# Designing a minibinder against a Pleistophoridae glutathione peroxidase

A tryptophan, with a broad indole ring and an NH that can donate a hydrogen bond, is the most distinctive residue at this site. It sits in a loop of the target, a glutathione peroxidase from Pleistophoridae, and faces a helical minibinder of 82 residues. All structures here are computed, and whether binding rises or falls is a prediction that no experiment has checked.

Target sequence: MARKVSDEFYALSAKDMNGNDYKFEKLRDNVVLIINSATKCGFATTTFENLVALAERYHDKNLKILLFPCSQFRNQELEDSEKVRKNIERYSKEFIVFEKVDVKGENAHPVFKFLIKHLKGTITDNVKWNFTKFLIDQNGIPTKRYGPMEPVNVDDPLIEDLLADN

Starting binder: SEEEEIEKNAKFFFLTSKDIFKEEGVTNVSFELFIEILKEYWKEEGKGESFLEFLKRLAEELDEETNEKLANFVVRKVRERQ

In silico complex, binder last:
Amino acid sequence: MARKVSDEFYALSAKDMNGNDYKFEKLRDNVVLIINSATKCGFATTTFENLVALAERYHDKNLKILLFPCSQFRNQELEDSEKVRKNIERYSKEFIVFEKVDVKGENAHPVFKFLIKHLKGTITDNVKWNFTKFLIDQNGIPTKRYGPMEPVNVDDPLIEDLLADN
Amino acid sequence: SEEEEIEKNAKFFFLTSKDIFKEEGVTNVSFELFIEILKEYWKEEGKGESFLEFLKRLAEELDEETNEKLANFVVRKVRERQ
């Protein structure tokens, strides 16, 4: 079961902001945080600041932060992909930013179909709003879903445990 | 504390409702007023749960339809007070 899930995760890919395939095989041995984002959302500043703090705290550790812009929740992402990139990069250049995707419905990107399949929600498994966060451990196993209102703080016990020097 | 959790949950809904407030021309929704109206919503839509439990359930059930239903309820209540 775990090996099959791990193999499925690392077989994924997504287009980065340059249109190049980013192979998730590159994420091996990293803790990965995947977030659907939207520039105009009221949670954007607070969430990006939390992510900056994570990136800074764990700069020399195996943490990767992946951002997937999405317009599906009240159309709160910019149309111009270069403006999206610049807005996100203003916070940190360590974030890996992808092309805008759907995260729910029939046309949801395969990454989000995988996350929904393996990290169940409470009433529905769909991504419910902007800034849903998905944590994947160093073995490619989806571990926790954080709702839009749940910050991923630098002192999050799960993050600390996964990134502890072993 | 419970009060801090209520404030965080209510702020989430305040922020997710603001684009509808703007679209509807509703200009005077303070966070305090929003919480007052959210408690009215709880009295109509609650299922015998505490206010915090209600807010957590709203967050868990959130989609475009439930977002619109809450935001429009607030718009209506604000207009009634004007």

Each step mutates the current lead, meaning the best design so far, and is compared with it.

## Step 1: E60D

The binder's Glu60, in helix 3, rests against the target's Ile123. Shortening it to aspartate leaves predicted binding about the same, so the lead stays. Asp60 keeps that contact and hydrogen-bonds to the target's Thr124 backbone, with no evident benefit.

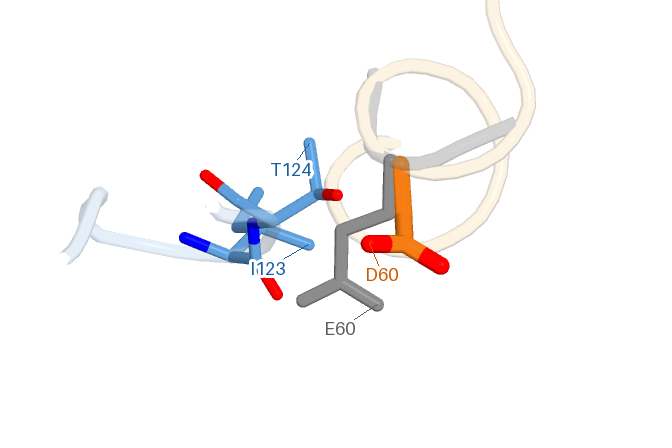
E60D beside target Ile123 and Thr124, with the old binder laid onto the new pose (old side chain gray, new one orange, target residues blue). Throughout, dashed lines are the polar contacts of just the one model drawn; the text goes by what most predictions agree on, which may be fewer bonds.

## Step 2: T16K

Thr16, in the binder's helix 1, packs against the target's Phe43 and Trp129. With lysine there, the design is a poorer predicted binder and is dropped. It has no reliable pose; a long, charged chain probably fits badly beside these rings.

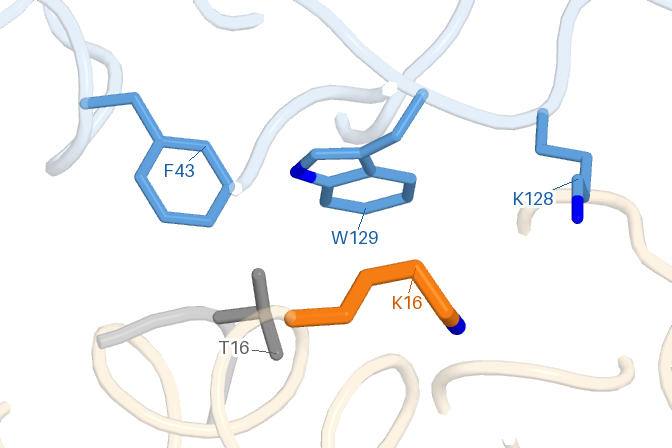
T16K with target Phe43, Lys128 and Trp129.

## Step 3: F12V

Also in helix 1, the binder's Phe12 lies against the target's Phe43, Pro148 and Met149. Valine makes a poorer predicted binder, and phenylalanine stays. The complex cannot be modelled confidently, but valine is plausibly too small to span this hydrophobic patch.

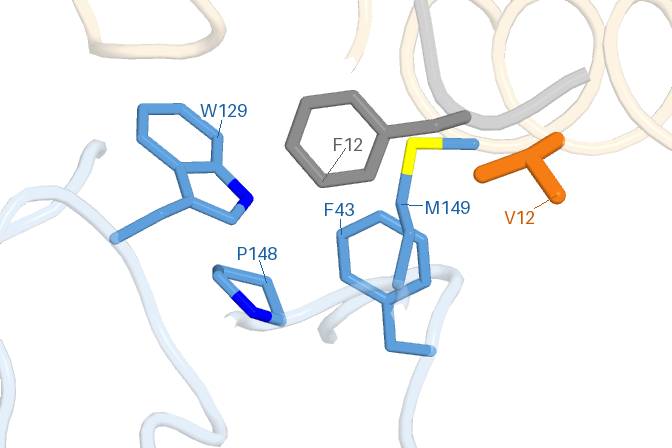
F12V with target Phe43, Trp129, Pro148 and Met149.

## Step 4: F12L

Leucine now replaces the same ring, against the target's Phe43, Pro148 and Met149. This too is a poorer predicted binder and is set aside. No dependable pose emerges. Leucine is larger than valine and still nonpolar, which suggests that shape matters along with hydrophobicity.

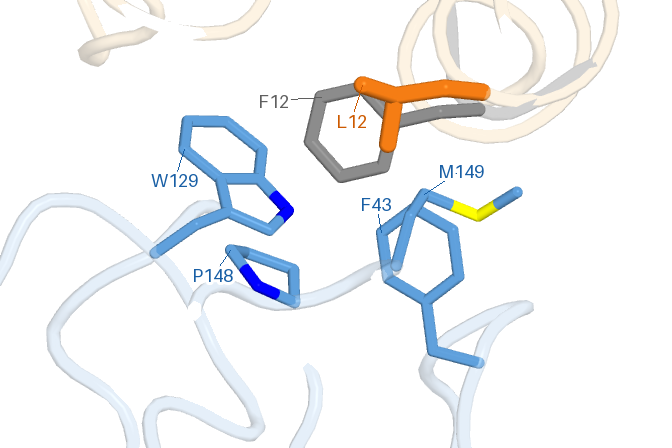
F12L with target Phe43, Trp129, Pro148 and Met149.

## Step 5: L62F

The binder's Leu62, in the loop between helices 3 and 4, touches the target's Trp129. Phenylalanine gives a better predicted binder, which becomes the current lead. Phe62 keeps the contact, and the binder's Glu64 now reaches Trp129 too. A flat ring probably complements the indole more fully than a branched chain does.

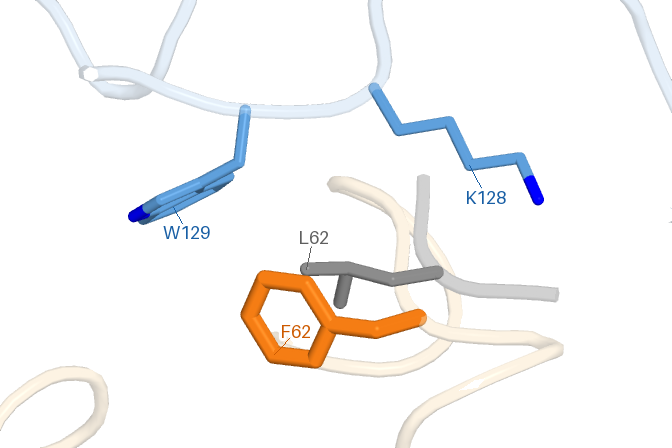
L62F with target Lys128 and Trp129.

## Step 6: L15F

Leu15, in the binder's helix 1, leans on the target's Phe43. Changing it to phenylalanine produces a poorer predicted binder, so leucine is retained. The pose is uncertain, though a rigid ring may crowd a spot that leucine fits.

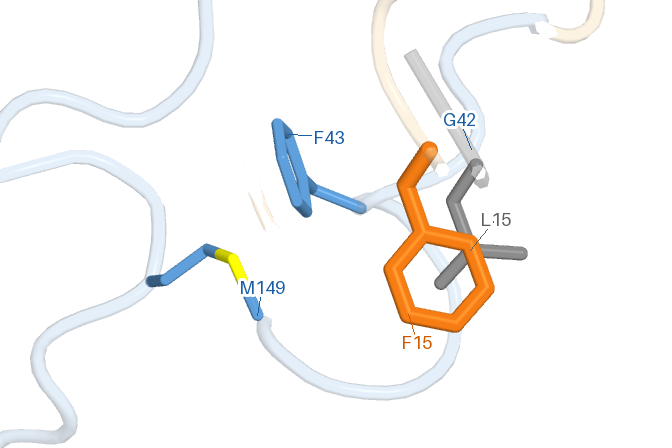
L15F with target Gly42, Phe43 and Met149.

## Step 7: E45K/N67L

The binder's Glu45, in helix 2, has no lasting target contact, while its Asn67, in helix 4, touches the target's Trp129. The double mutant is a poorer predicted binder, and neither mutation is kept. With no trustworthy pose, the charge reversal and the lost amide cannot be told apart as causes.

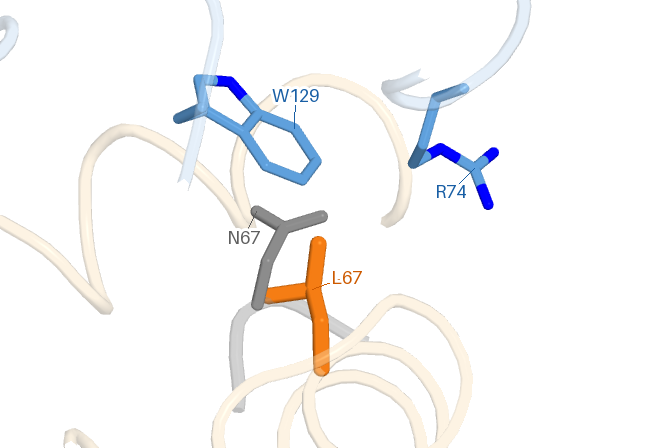
N67L with target Arg74 and Trp129.

## Step 8: T16N

In the current lead, the binder's Thr16 only grazes the target's Trp129. Asparagine makes a far better predicted binder and takes over as lead. Asn16 both packs against Trp129 and hydrogen-bonds to it. Its compact, neutral amide seems to offer a reach and bonding geometry that neither threonine nor lysine provides.

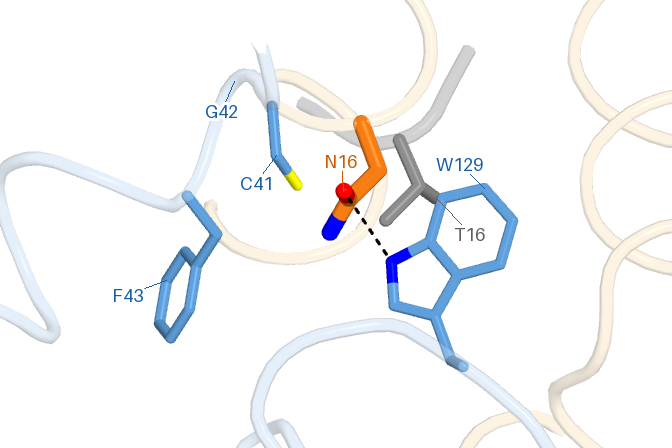
T16N with target Cys41, Gly42, Phe43 and Trp129.

## Step 9: N9P/D19Q

Both positions are in the binder's helix 1. Asn9 touches the target's Met149, and Asp19 forms a salt bridge with the target's Arg74 and a hydrogen bond with its Gln76. The result is a better predicted binder, and both mutations carry forward.

Pro9 still touches Met149. Gln19 gives up the salt bridge but packs against and hydrogen-bonds to Arg74 and Gln76, also bonding to the Arg74 backbone. The binder's Glu68 gains packing on Arg74, while its Glu64 loses the target's Phe73 and a bond to the Arg74 backbone. Glutamine's longer reach is a plausible explanation, but neither mutation is tested alone.

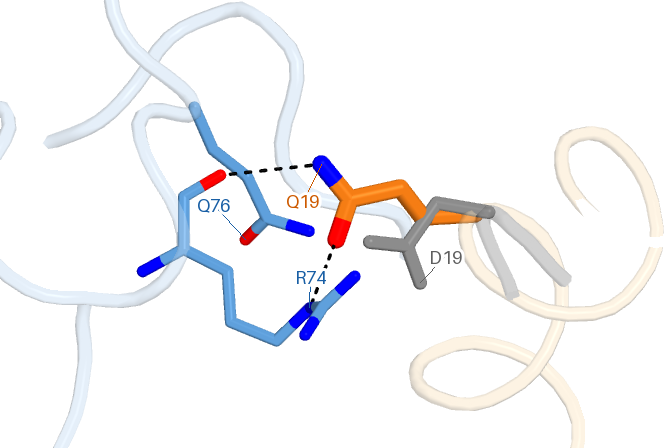
D19Q with target Arg74 and Gln76.

## Step 10: F12M/N67Y

The binder's Phe12 covers the target's Phe43, Pro148 and Met149, and its Asn67 touches the target's Trp129. Together these mutations yield a poorer predicted binder, and the lead is unchanged.

Met12 trades Pro148 for the target's Thr46, and Tyr67 adds a contact with the target's Arg74. The binder's Phe13, Asn16 and Phe62 gain packing, but Pro9 and Leu15 lose theirs, and the Asn16 hydrogen bond to Trp129 disappears. Helix 1 appears to sit differently, and either mutation could be responsible.

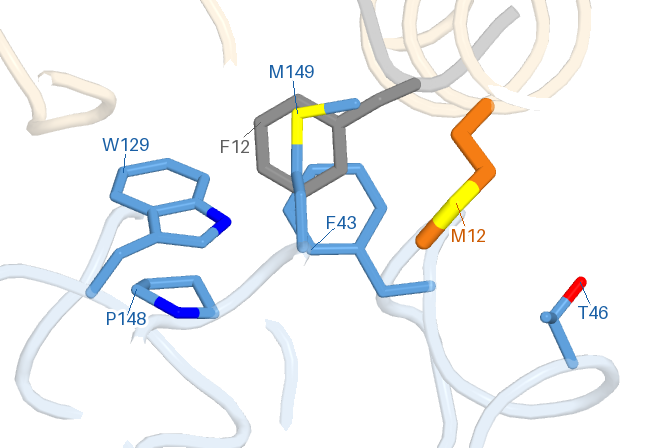
F12M with target Phe43, Thr46, Trp129, Pro148 and Met149.

## Step 11: K8A

Lys8, in the binder's helix 1, just brushes the target's Met149 and Pro151. Alanine is neither a better nor a poorer predicted binder, so it is not adopted. Ala8 still grazes Met149, and this edge position probably contributes little.

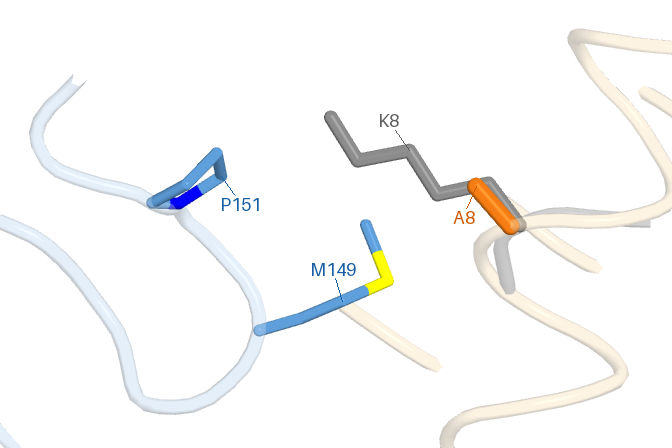
K8A with target Met149 and Pro151.

## Step 12: F12Y

This mutation adds a hydroxyl to the binder ring that sits on the target's Phe43, Pro148 and Met149. The variant is a far poorer predicted binder and is discarded.

Tyr12 touches the target's Thr46 in place of Pro148. As in step 10, the binder's Phe13, Asn16 and Phe62 gain packing while Pro9 and Leu15 lose it. The binder's Glu60 also loses a backbone hydrogen bond to the target's Lys128. The hydroxyl may be hard to accommodate in this nonpolar patch, displacing the helix.

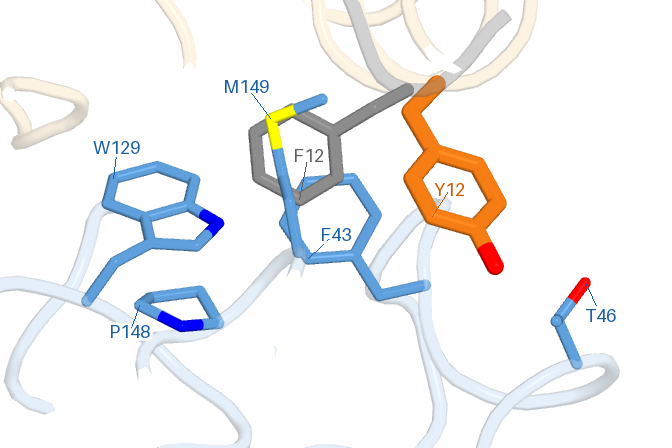
F12Y with target Phe43, Thr46, Trp129, Pro148 and Met149.

## Step 13: E23I/E64R

The binder's Glu23, in helix 1, forms a salt bridge with the target's Arg74. Its Glu64, in helix 4, packs against Arg74 and the target's Trp129. Mutating both gives a far poorer predicted binder, so the glutamates stay. The model finds no convincing pose. Removing acids and adding a positive charge near Arg74 is likely unfavorable, though each mutation's share is unknown.

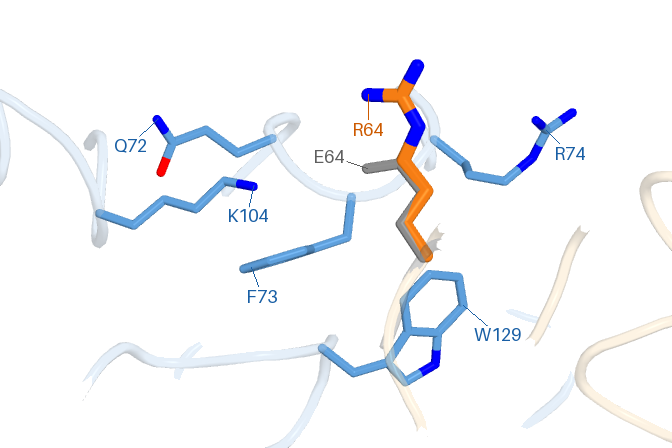
E64R with target Gln72, Phe73, Arg74, Lys104 and Trp129, the variant laid onto the earlier design's pose.

## Step 14: E64L

Here only the binder's Glu64 changes, where it meets the target's Arg74 and Trp129. Leucine makes a far poorer predicted binder and is not kept. Leu64 touches both residues, and the binder's Gln19 loses its packing on Arg74. That small difference hardly explains the drop; the negative charge may matter near the arginine even without a salt bridge.

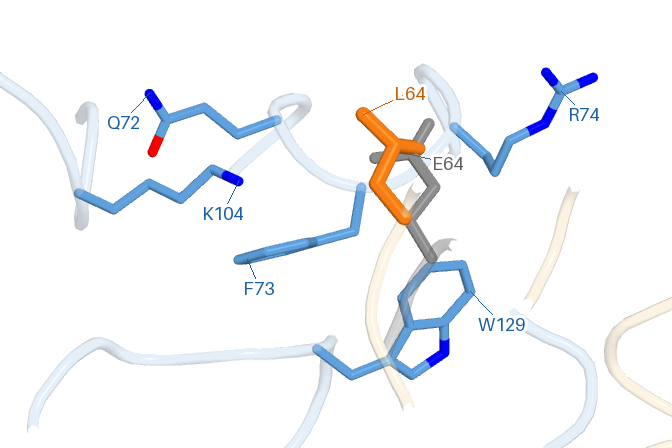
E64L with target Gln72, Phe73, Arg74, Lys104 and Trp129.

## Step 15: E23Q/D63Y

The binder's Glu23 pairs with the target's Arg74, and its loop residue Asp63 lies against the target's Lys128. A far poorer predicted binder results, leaving the lead in place. No reliable pose is available. Each mutation removes an acid beside a positive target residue, so either or both could account for the loss.

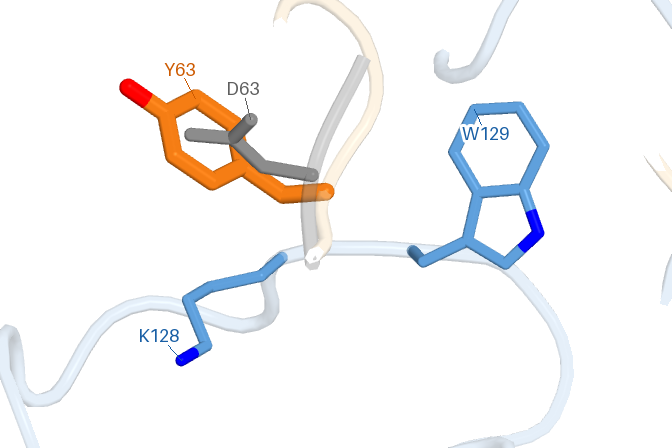
D63Y with target Lys128 and Trp129, the variant laid onto the earlier design's pose.

## Step 16: F12I

Isoleucine takes the place of the binder's Phe12 on the target's Phe43, Pro148 and Met149. It is a far poorer predicted binder and is dropped. The binding arrangement is uncertain, but the pattern suggests that this patch prefers a flat, wholly nonpolar ring.

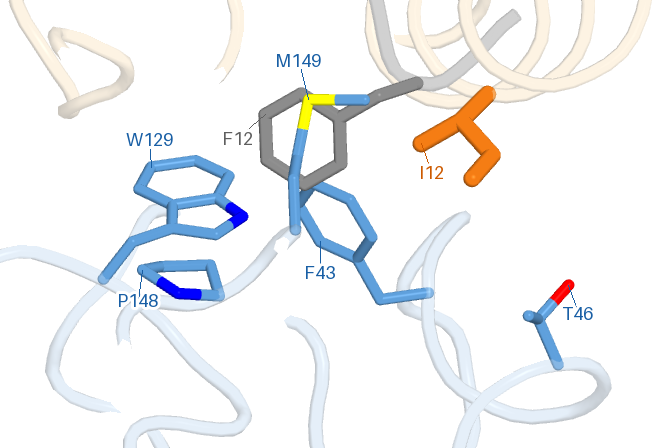
F12I with target Phe43, Thr46, Trp129, Pro148 and Met149.

## Step 17: E60F

In the current lead, the binder's Glu60 touches the target's Thr122 and makes a backbone hydrogen bond with its Lys128. Phenylalanine gives a poorer predicted binder, so glutamate remains. Phe60 keeps both interactions and adds the target's Ile123, so the contacts do not explain the result. Since aspartate was tolerated earlier, the charge may be useful.

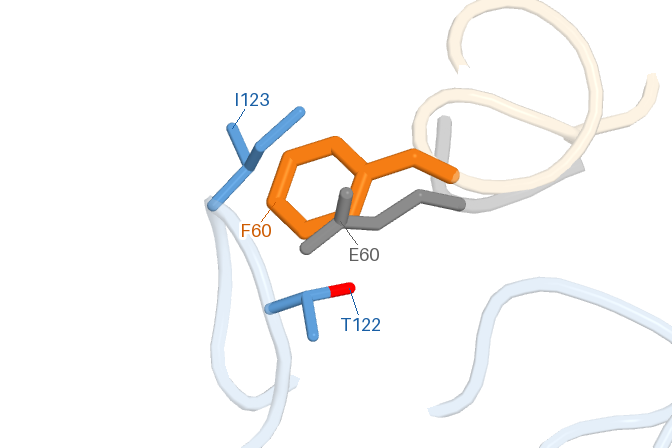
E60F with target Thr122 and Ile123.

## What the predictions favor

The best design is the lead from step 9, carrying N9P/T16N/D19Q/L62F. It is a far better predicted binder than the start, and its interface is modelled with confidence.

Final binder: SEEEEIEKPAKFFFLNSKQIFKEEGVTNVSFELFIEILKEYWKEEGKGESFLEFLKRLAEEFDEETNEKLANFVVRKVRERQ

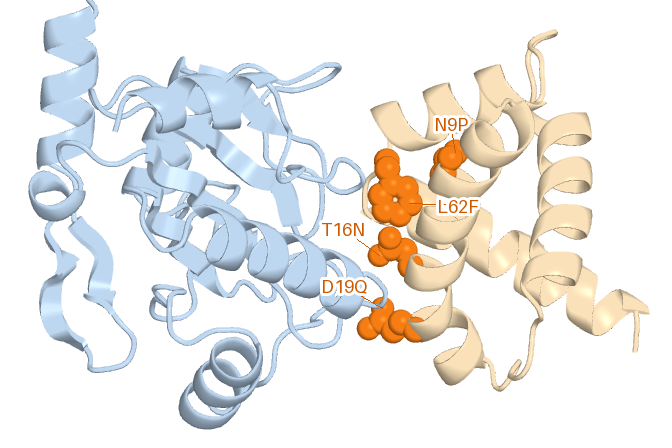
The whole final complex, with the target pale blue, the binder pale orange and side chains that differ from the start as orange spheres.

On the target's Phe43, Pro148 and Met149, the predictions favor phenylalanine at binder position 12, with leucine at 15 beside Phe43. At the target's Trp129, they favor an aromatic ring at binder position 62 and a short, hydrogen-bonding amide at 16, the largest single predicted gain.

Around the target's Arg74 and Gln76, the favored binder has glutamine at 19, tested only together with Pro9, and glutamates at 23, 64 and 68. Of these acids, only Glu64 is shown to matter by a single mutation. Near the target's Lys128, acids at binder positions 60 and 63 look worth keeping, on less direct evidence.

The predictions argue against aliphatic residues or tyrosine at binder position 12, a ring at 15 or 60, lysine at 16, and trading acids near Arg74 for hydrophobic or positive side chains.